# Tuning an antibody against a TfoX/Sxy family protein

The target is a TfoX/Sxy family protein from Saprospirales: MKENDAILAERIGDALMSKNIGYDHKRMFGGHCFMVDDKMLMGTYQGGLMVRVDPDTMDDLLKKKGVKPMIHGGKTMKAFLMVEAGLVVGDSDLEFWIDRCMDFNPRAKSSKK

The starting antibody Fv, with heavy (HC) and light (LC) chains each numbered sequentially: VH: QVQLQQSGPGLVKPSGTLSLTCAVSGASVLSGGRWSWVRQSPGRGLEWIGGIFANGKTNYSPSLKSRVTMSVDQPKNQFSLHLTSVTAADTAVYYCARLSVINSYWGQGTLVTVSS VL: DIQLTQSPSSLSVSVGDRVTITCRASQAISNNLAWYQQKPGKAPKLLLYALSTLASGVPSRFSGSGSGTDFTLTISSLQPEDFATYYCQHYSGYVFFGGGTKVEIK

Predicted starting complex, target first:
Amino acid sequence: MKENDAILAERIGDALMSKNIGYDHKRMFGGHCFMVDDKMLMGTYQGGLMVRVDPDTMDDLLKKKGVKPMIHGGKTMKAFLMVEAGLVVGDSDLEFWIDRCMDFNPRAKSSKK
Amino acid sequence: QVQLQQSGPGLVKPSGTLSLTCAVSGASVLSGGRWSWVRQSPGRGLEWIGGIFANGKTNYSPSLKSRVTMSVDQPKNQFSLHLTSVTAADTAVYYCARLSVINSYWGQGTLVTVSS
Amino acid sequence: DIQLTQSPSSLSVSVGDRVTITCRASQAISNNLAWYQQKPGKAPKLLLYALSTLASGVPSRFSGSGSGTDFTLTISSLQPEDFATYYCQHYSGYVFFGGGTKVEIK
């Protein structure tokens, strides 16, 4: 499980670099977090992919088997989804989630404002 | 275990093309990371030449971009470097490498000399 | 295009010394900064990534810090096996290396 976190984190970082997206890499929530424009974009969480997406799209995304609301410390994290690793085996699947996260990121709220 | 094995000629004539190949074992060349070429000359240190990501995107060092081509041969699980119009300034040890955000794996290095 | 300038270019130190190596970027960069160790005749070995995270199997005497344009590798107590040349690296869509710092054991 911890080895899966590292492998998934490498794939996220590689994909962002291939798109020339600047990011900071931080260890948060027991996983790897990728910050774009001082906002959490996506990362690893509890063996899966953590994604920050447009709340307006969440109902449709939650219809996918293996997609769940992110719960941390007993609270549902607004605008965050957990995606099971089995849904992102292929690089095109990972890029789908990167695209969703990048679309929302300009509108996302930064806690560092 | 990911292992990288380099091959290619160690002597190239001026104005010729430097060509090197890196054979990958223990992972698919398509599985992730940035498959890169890095060179090192005495007194100049390490210089990244360019790389290919698993999604096929290539990025080349801006200073070398006009002379560099990299490619992947998926059936052979290999990636290659071609550097054109070489001069003595291109004499260096050339490494292939898999560079990622957490790990790096390197070939054994190949000294390439540009000489008449 | 980003230039990384390391200092010093070389130093002579004794076992047990605290060693500090600096890397200065020509413009502000993200925390995607790595440090490599290279011994003669060997390929570079990753020590630190993401500014301060130790790579697997790297001793805790190595640490990294900095932000913006100024970054530091520290070896808290130099060991005989730490004789090497050290390189900083910024990794993004492109990769840039510093000029290197040769650490010689006195």

Every structure and every effect on binding described here comes from computation, not experiment.

## 1. HC F53L

HC Phe53, in CDR-H2, lies against Asp14, Met17 and Ser18 on a target helix. The predicted effect of F53L on binding, judged against the starting design, is a large reduction. The candidate has no reliable pose, so its contacts are unknown. Leucine may be too small to cover the stretch of helix that the flat ring spans.

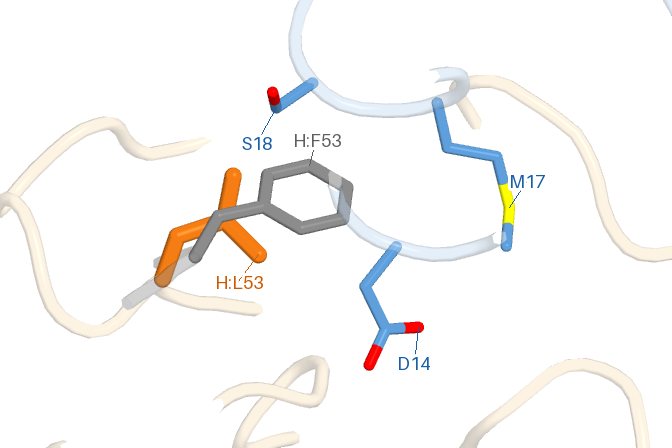
HC F53L beside target Asp14, Met17 and Ser18, with the old side chain gray, the new one orange and target residues blue. Each close-up shows one of several predicted models, with close polar atoms joined by dashes; the text counts only contacts that most of the models share.

## 2. LC N31S

In CDR-L1, LC Asn31 rests on target Asp24, hydrogen-bonds to it through its own backbone, and also bonds to the backbone of His25. N31S is likely detrimental to binding relative to the parent, the best design so far. Serine only grazes target Asp24, His25 and Lys26. LC Asn32 picks up a bond to the His25 backbone but stops packing on Tyr23. Asparagine's longer amide side chain probably fits this strand better.

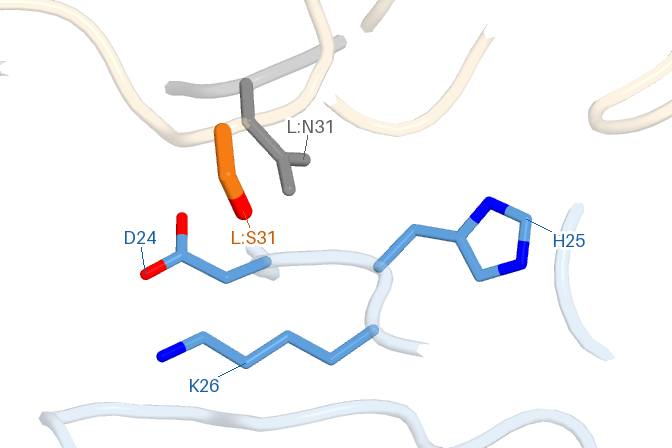
LC N31S with target Asp24, His25 and Lys26.

## 3. HC G32P

HC Gly32, in CDR-H1, makes only faint contact with target Asp14. G32P is predicted to strengthen binding, and this candidate becomes the parent. The proline ring settles against target Glu10 and Arg11, while HC Val101 gains contact with His25. Proline plausibly supplies a surface for the carbon stems of those charged side chains, and it may also stiffen a glycine-rich loop.

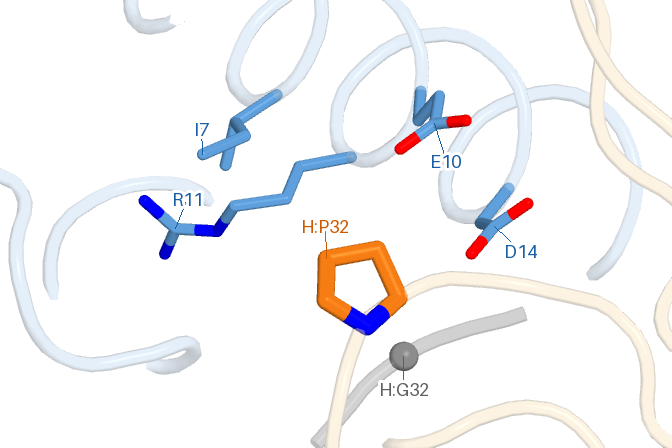
HC G32P with target Ile7, Glu10, Arg11 and Asp14.

## 4. HC A54P

HC Ala54, in CDR-H2, just brushes target Asp91. When A54P is introduced into the parent, modelled binding improves, so the mutation is carried forward. Pro54 packs against target Asp14, although LC Asn32 loses its hydrogen bond to the Tyr23 backbone. The added contact, or a steadier turn beside HC Phe53, may account for the gain in this parent.

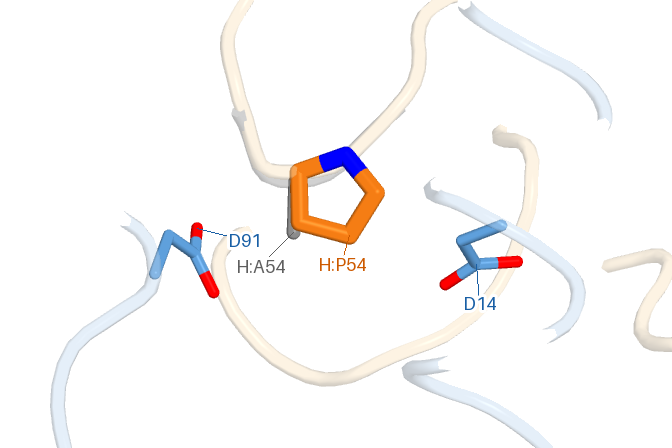
HC A54P with target Asp14 and Asp91.

## 5. HC F53Y and HC R98A

This candidate adds a hydroxyl to HC Phe53, the ring over target Asp14, Met17 and Ser18, and truncates HC Arg98, which forms a salt bridge from CDR-H3 to target Glu10. With F53Y and R98A introduced, predicted affinity falls sharply. No dependable pose emerges. Alanine cannot pair with the glutamate, and the hydroxyl may disturb the ring's fit, but the two effects cannot be separated.

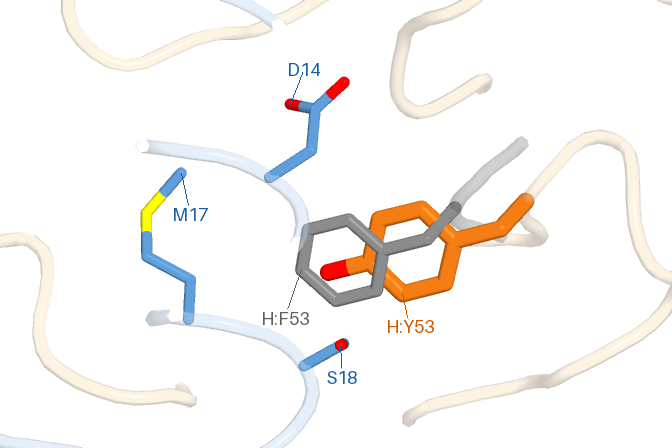
HC F53Y, with the candidate laid onto the parent's pose, beside target Asp14, Met17 and Ser18.

## 6. LC S92G

LC Ser92, in CDR-L3, sits at the fringe of target Met17. The computed effect of S92G on binding is a large reduction. Glycine only skims target Met17 and Tyr23, but contacts shift elsewhere. LC Asn32 and Tyr91 gain hydrogen bonds, while HC Pro54, Asn55 and Val101 lose contacts with target Asp14, Ser18 and Gly13, respectively. In this parent, a looser loop may let the antibody tilt away from the helix.

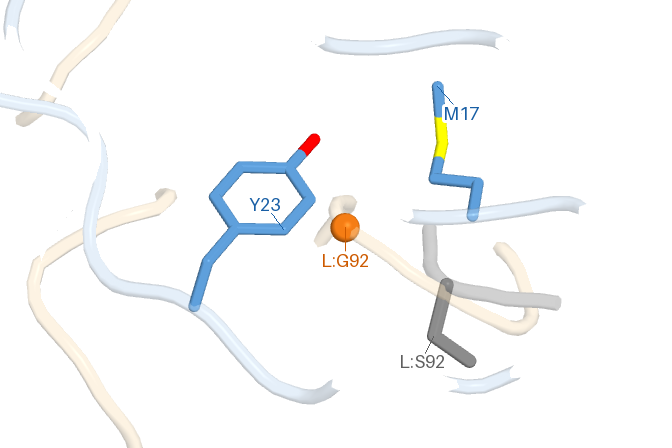
LC S92G with target Met17 and Tyr23.

## 7. LC G93K

Next along the loop, LC Gly93 lightly touches target Met17 and Asn20. Relative to the parent, G93K is likely very detrimental to binding. Lysine makes no firmer contact with either residue. Among other shifts, HC Pro54 leaves target Asp14 and LC Ser30 loses its bond to the Tyr23 backbone. The local contacts do not explain so large a drop, though the loop may need a backbone shape that glycine adopts most easily.

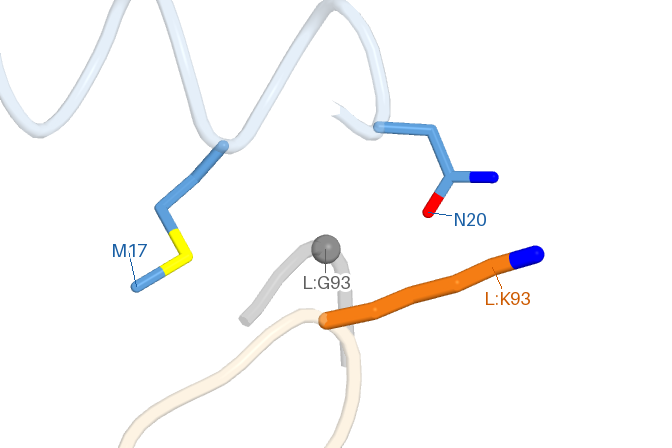
LC G93K with target Met17 and Asn20.

## 8. HC V101F

HC Val101, in CDR-H3, nestles between target Gly13 on the helix and His25 on the strand. V101F is predicted to weaken binding. The ring keeps both contacts and also reaches target Ala9, Glu10 and Phe34, but LC Tyr49 comes off His25. Touching more of the target need not mean fitting it better, and the extra bulk probably crowds this space.

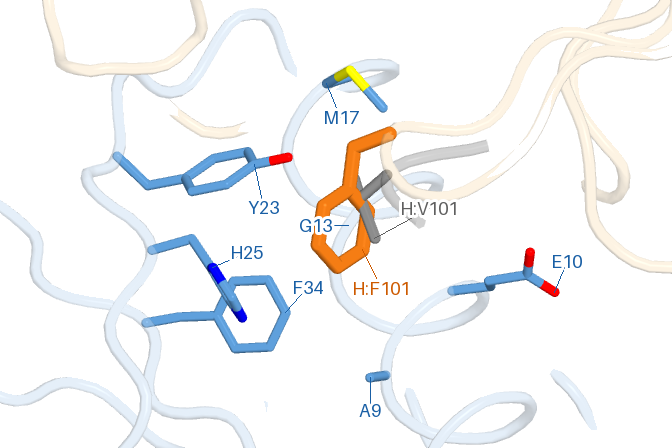
HC V101F with target Ala9, Glu10, Gly13, Met17, Tyr23, His25 and Phe34.

## 9. HC V101P

The same HC valine, with its contacts to target Gly13 and His25, now becomes proline. With V101P in the parent, modelled binding is greatly weakened. Proline makes only glancing contact with target Gly13, Asp14, Met17 and Tyr23, and no longer packs on His25. Its ring probably constrains the loop while leaving the gap poorly filled. Together with the phenylalanine result, this suggests a site suited to a compact, branched side chain.

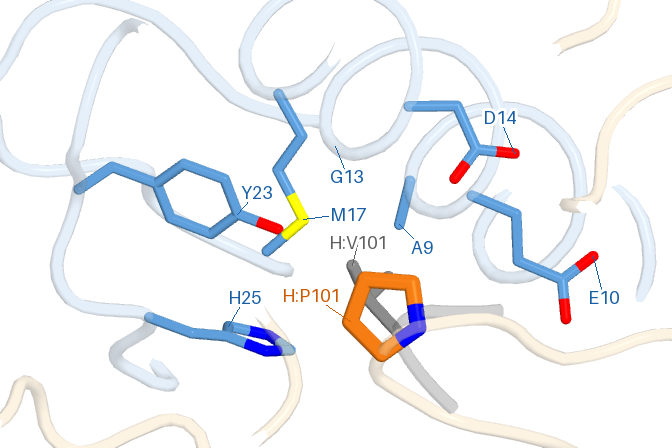
HC V101P with target Ala9, Glu10, Gly13, Asp14, Met17, Tyr23 and His25.

## 10. LC S30F and LC S92F

LC Ser30 hydrogen-bonds to the backbone of target Tyr23, while LC Ser92 hardly reaches Met17. With S30F and S92F introduced, computed affinity falls. Phe30 covers target Gly22 through Asp24, and Phe92 covers Met17 and Asn20 through Tyr23. However, the Ser30 bond is gone, and HC Pro54, Asn55 and Lys57 lose contacts with target Asp14 and Ser18. The rings together may pry CDR-H2 off the helix, though neither can be blamed alone.

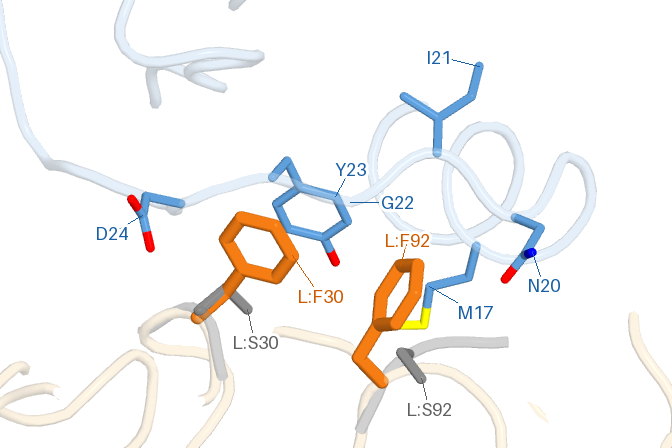
LC S30F and S92F with target Met17, Asn20, Ile21, Gly22, Tyr23 and Asp24.

## 11. HC I102S

HC Ile102, in CDR-H3, leans on target Ala6 and Glu10. The predicted effect of I102S, judged against the parent, is a reduction in binding. Serine trades that packing for a hydrogen bond to Glu10, while HC Arg98 loses its salt bridge and HC Ser100 its hydrogen bond and packing with the same glutamate. Isoleucine likely helps hold Glu10 where its polar partners can reach it.

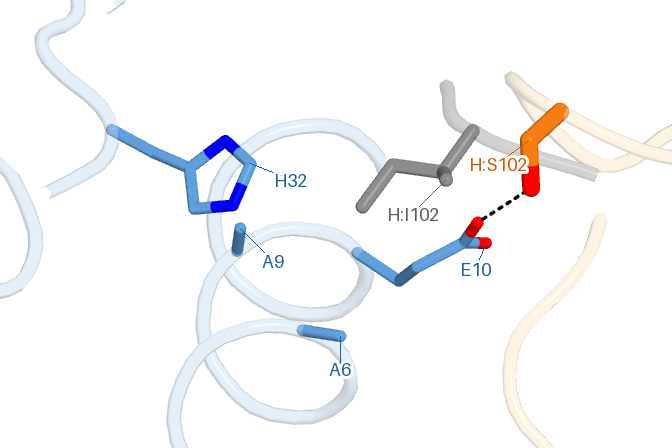
HC I102S with target Ala6, Ala9, Glu10 and His32.

## 12. HC F53Y and HC P54Y

HC Phe53 spans target Asp14, Met17 and Ser18, and its neighbor Pro54 also meets Asp14. Changing both to tyrosine is likely to be highly detrimental to binding. Tyr53 hydrogen-bonds to Asp14 in place of the broad packing, and Tyr54 lies against target Asp91. HC Pro32 also loses target Glu10, and HC Val101 loses Gly13. The pair appears to shift the heavy chain out of its seat on the helix.

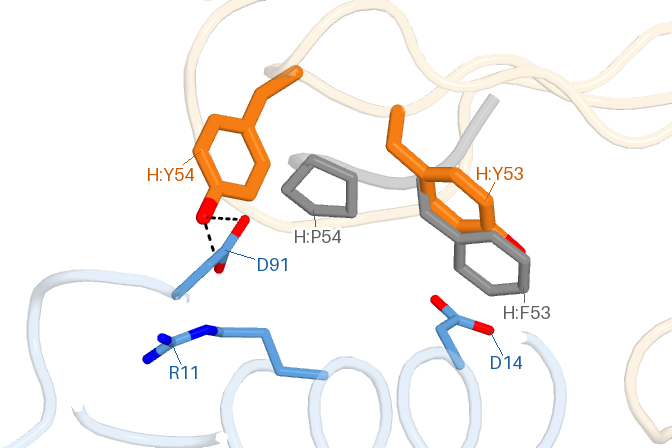
HC F53Y and P54Y, with the parent laid onto the new pose, beside target Arg11, Asp14 and Asp91.

## 13. HC W35R and LC S30N

HC Trp35, in CDR-H1, has no consistent contact with the target, and LC Ser30 bonds to the backbone of target Tyr23. Together, W35R and S30N are predicted to strengthen binding, and both pass into the new parent. Asn30 keeps the backbone bond and adds packing against Tyr23, while Arg35 also stays clear of the target. The asparagine offers the more visible explanation, but an indirect contribution from the arginine cannot be excluded.

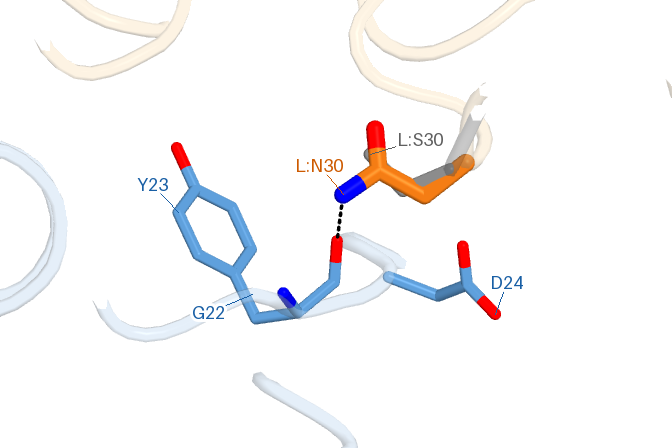
LC S30N with target Gly22, Tyr23 and Asp24.

## 14. HC F53L

F53L returns in the updated parent, where HC Phe53 still covers target Asp14, Met17 and Ser18. Once it is introduced, modelled binding is weakened. This time there is a pose to inspect: leucine keeps Asp14 and Ser18 but misses Met17. LC Tyr91 moves onto that methionine, while HC Val101 loses target Gly13 and LC Asn31 stops packing on His25. Aromatic rings pair well with methionine, and reaching Met17 may be much of what Phe53 offers.

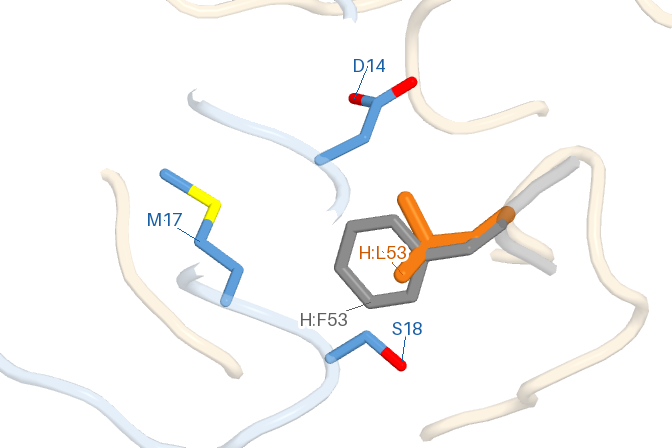
HC F53L in the updated parent, with target Asp14, Met17 and Ser18.

## 15. HC P54A and LC S92G

HC Pro54, resting on target Asp14, reverts to alanine, and LC Ser92, at the edge of target Met17, becomes glycine. With P54A and S92G introduced, predicted affinity holds about steady, and the parent is retained. Ala54 only brushes Asp14, Gly92 remains marginal to Met17, and HC Arg98 loses its salt bridge to target Glu10. Earlier candidates favored proline and serine here, and the contacts do not explain the difference. Those preferences seem to depend on the surrounding sequence.

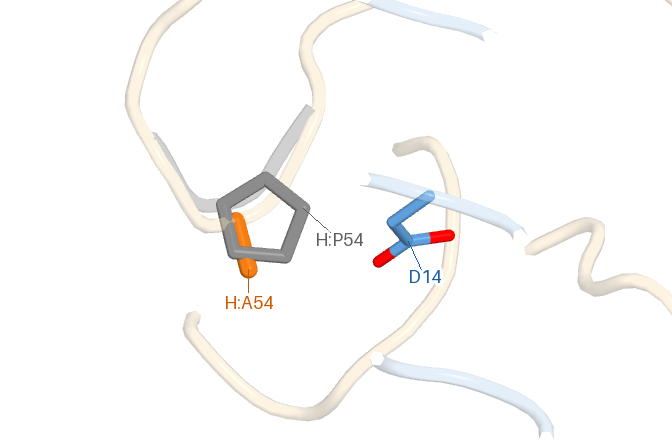
HC P54A with target Asp14.

## 16. HC G33D and HC F53Y

The backbone of HC Gly33, in CDR-H1, hydrogen-bonds to target Asp14, which HC Phe53 covers along with Met17 and Ser18. The computed effect of G33D and F53Y on binding is a large reduction. Asp33 loses the bond and scarcely meets Asp14, while Tyr53 packs only on Ser18. HC Pro32 and Lys57 also lose helix contacts. Repulsion between the two aspartates and a poorly seated tyrosine could both contribute.

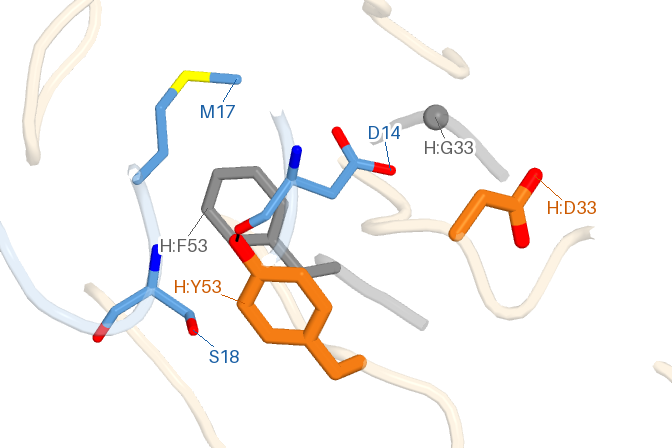
HC G33D and F53Y with target Asp14, Met17 and Ser18.

## What this target wants from a binder

The best design is candidate 13, which carries HC G32P, W35R and A54P plus LC S30N. Its interface is modelled with confidence, and it is predicted to bind far better than the starting antibody.

Its sequence is: VH: QVQLQQSGPGLVKPSGTLSLTCAVSGASVLSPGRRSWVRQSPGRGLEWIGGIFPNGKTNYSPSLKSRVTMSVDQPKNQFSLHLTSVTAADTAVYYCARLSVINSYWGQGTLVTVSS VL: DIQLTQSPSSLSVSVGDRVTITCRASQAINNNLAWYQQKPGKAPKLLLYALSTLASGVPSRFSGSGSGTDFTLTISSLQPEDFATYYCQHYSGYVFFGGGTKVEIK

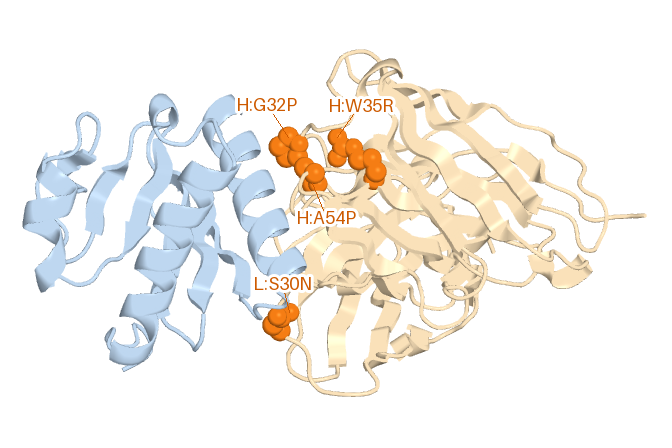
The final complex, with the target pale blue, the binder pale orange and side chains that differ from the start as orange spheres.

Along the target helix, the predictions favor close-fitting nonpolar side chains from the heavy chain: proline at 32 against Glu10 and Arg11, phenylalanine at 53 across Asp14, Met17 and Ser18, valine at 101 between Gly13 and the strand's His25, and isoleucine at 102 by Ala6, Glu10 and His32. Proline at HC 54 helps in at least one background.

Polar partners complete that face. HC Arg98, Ser100 and Asn103 surround target Glu10, the HC Gly33 backbone bonds to Asp14, and HC Asn55 bonds to Ser18, though none of these is tested alone. Along target Tyr23 to His25, the predictions favor amides that both pack and bond to the backbone: LC Asn31 and, with the caveat that it arrives alongside HC Arg35, LC Asn30. LC Asn32, Tyr49 and Ala50 add packing there.

The predictions disfavor leucine at HC 53, phenylalanine or proline at HC 101, serine at HC 102 or LC 31, lysine at LC 93, and paired phenylalanines at LC 30 and 92. Tyrosine at HC 53 fares badly each time, though always with another mutation. Overall, they favor modest additions that preserve the heavy chain's hold on the helix.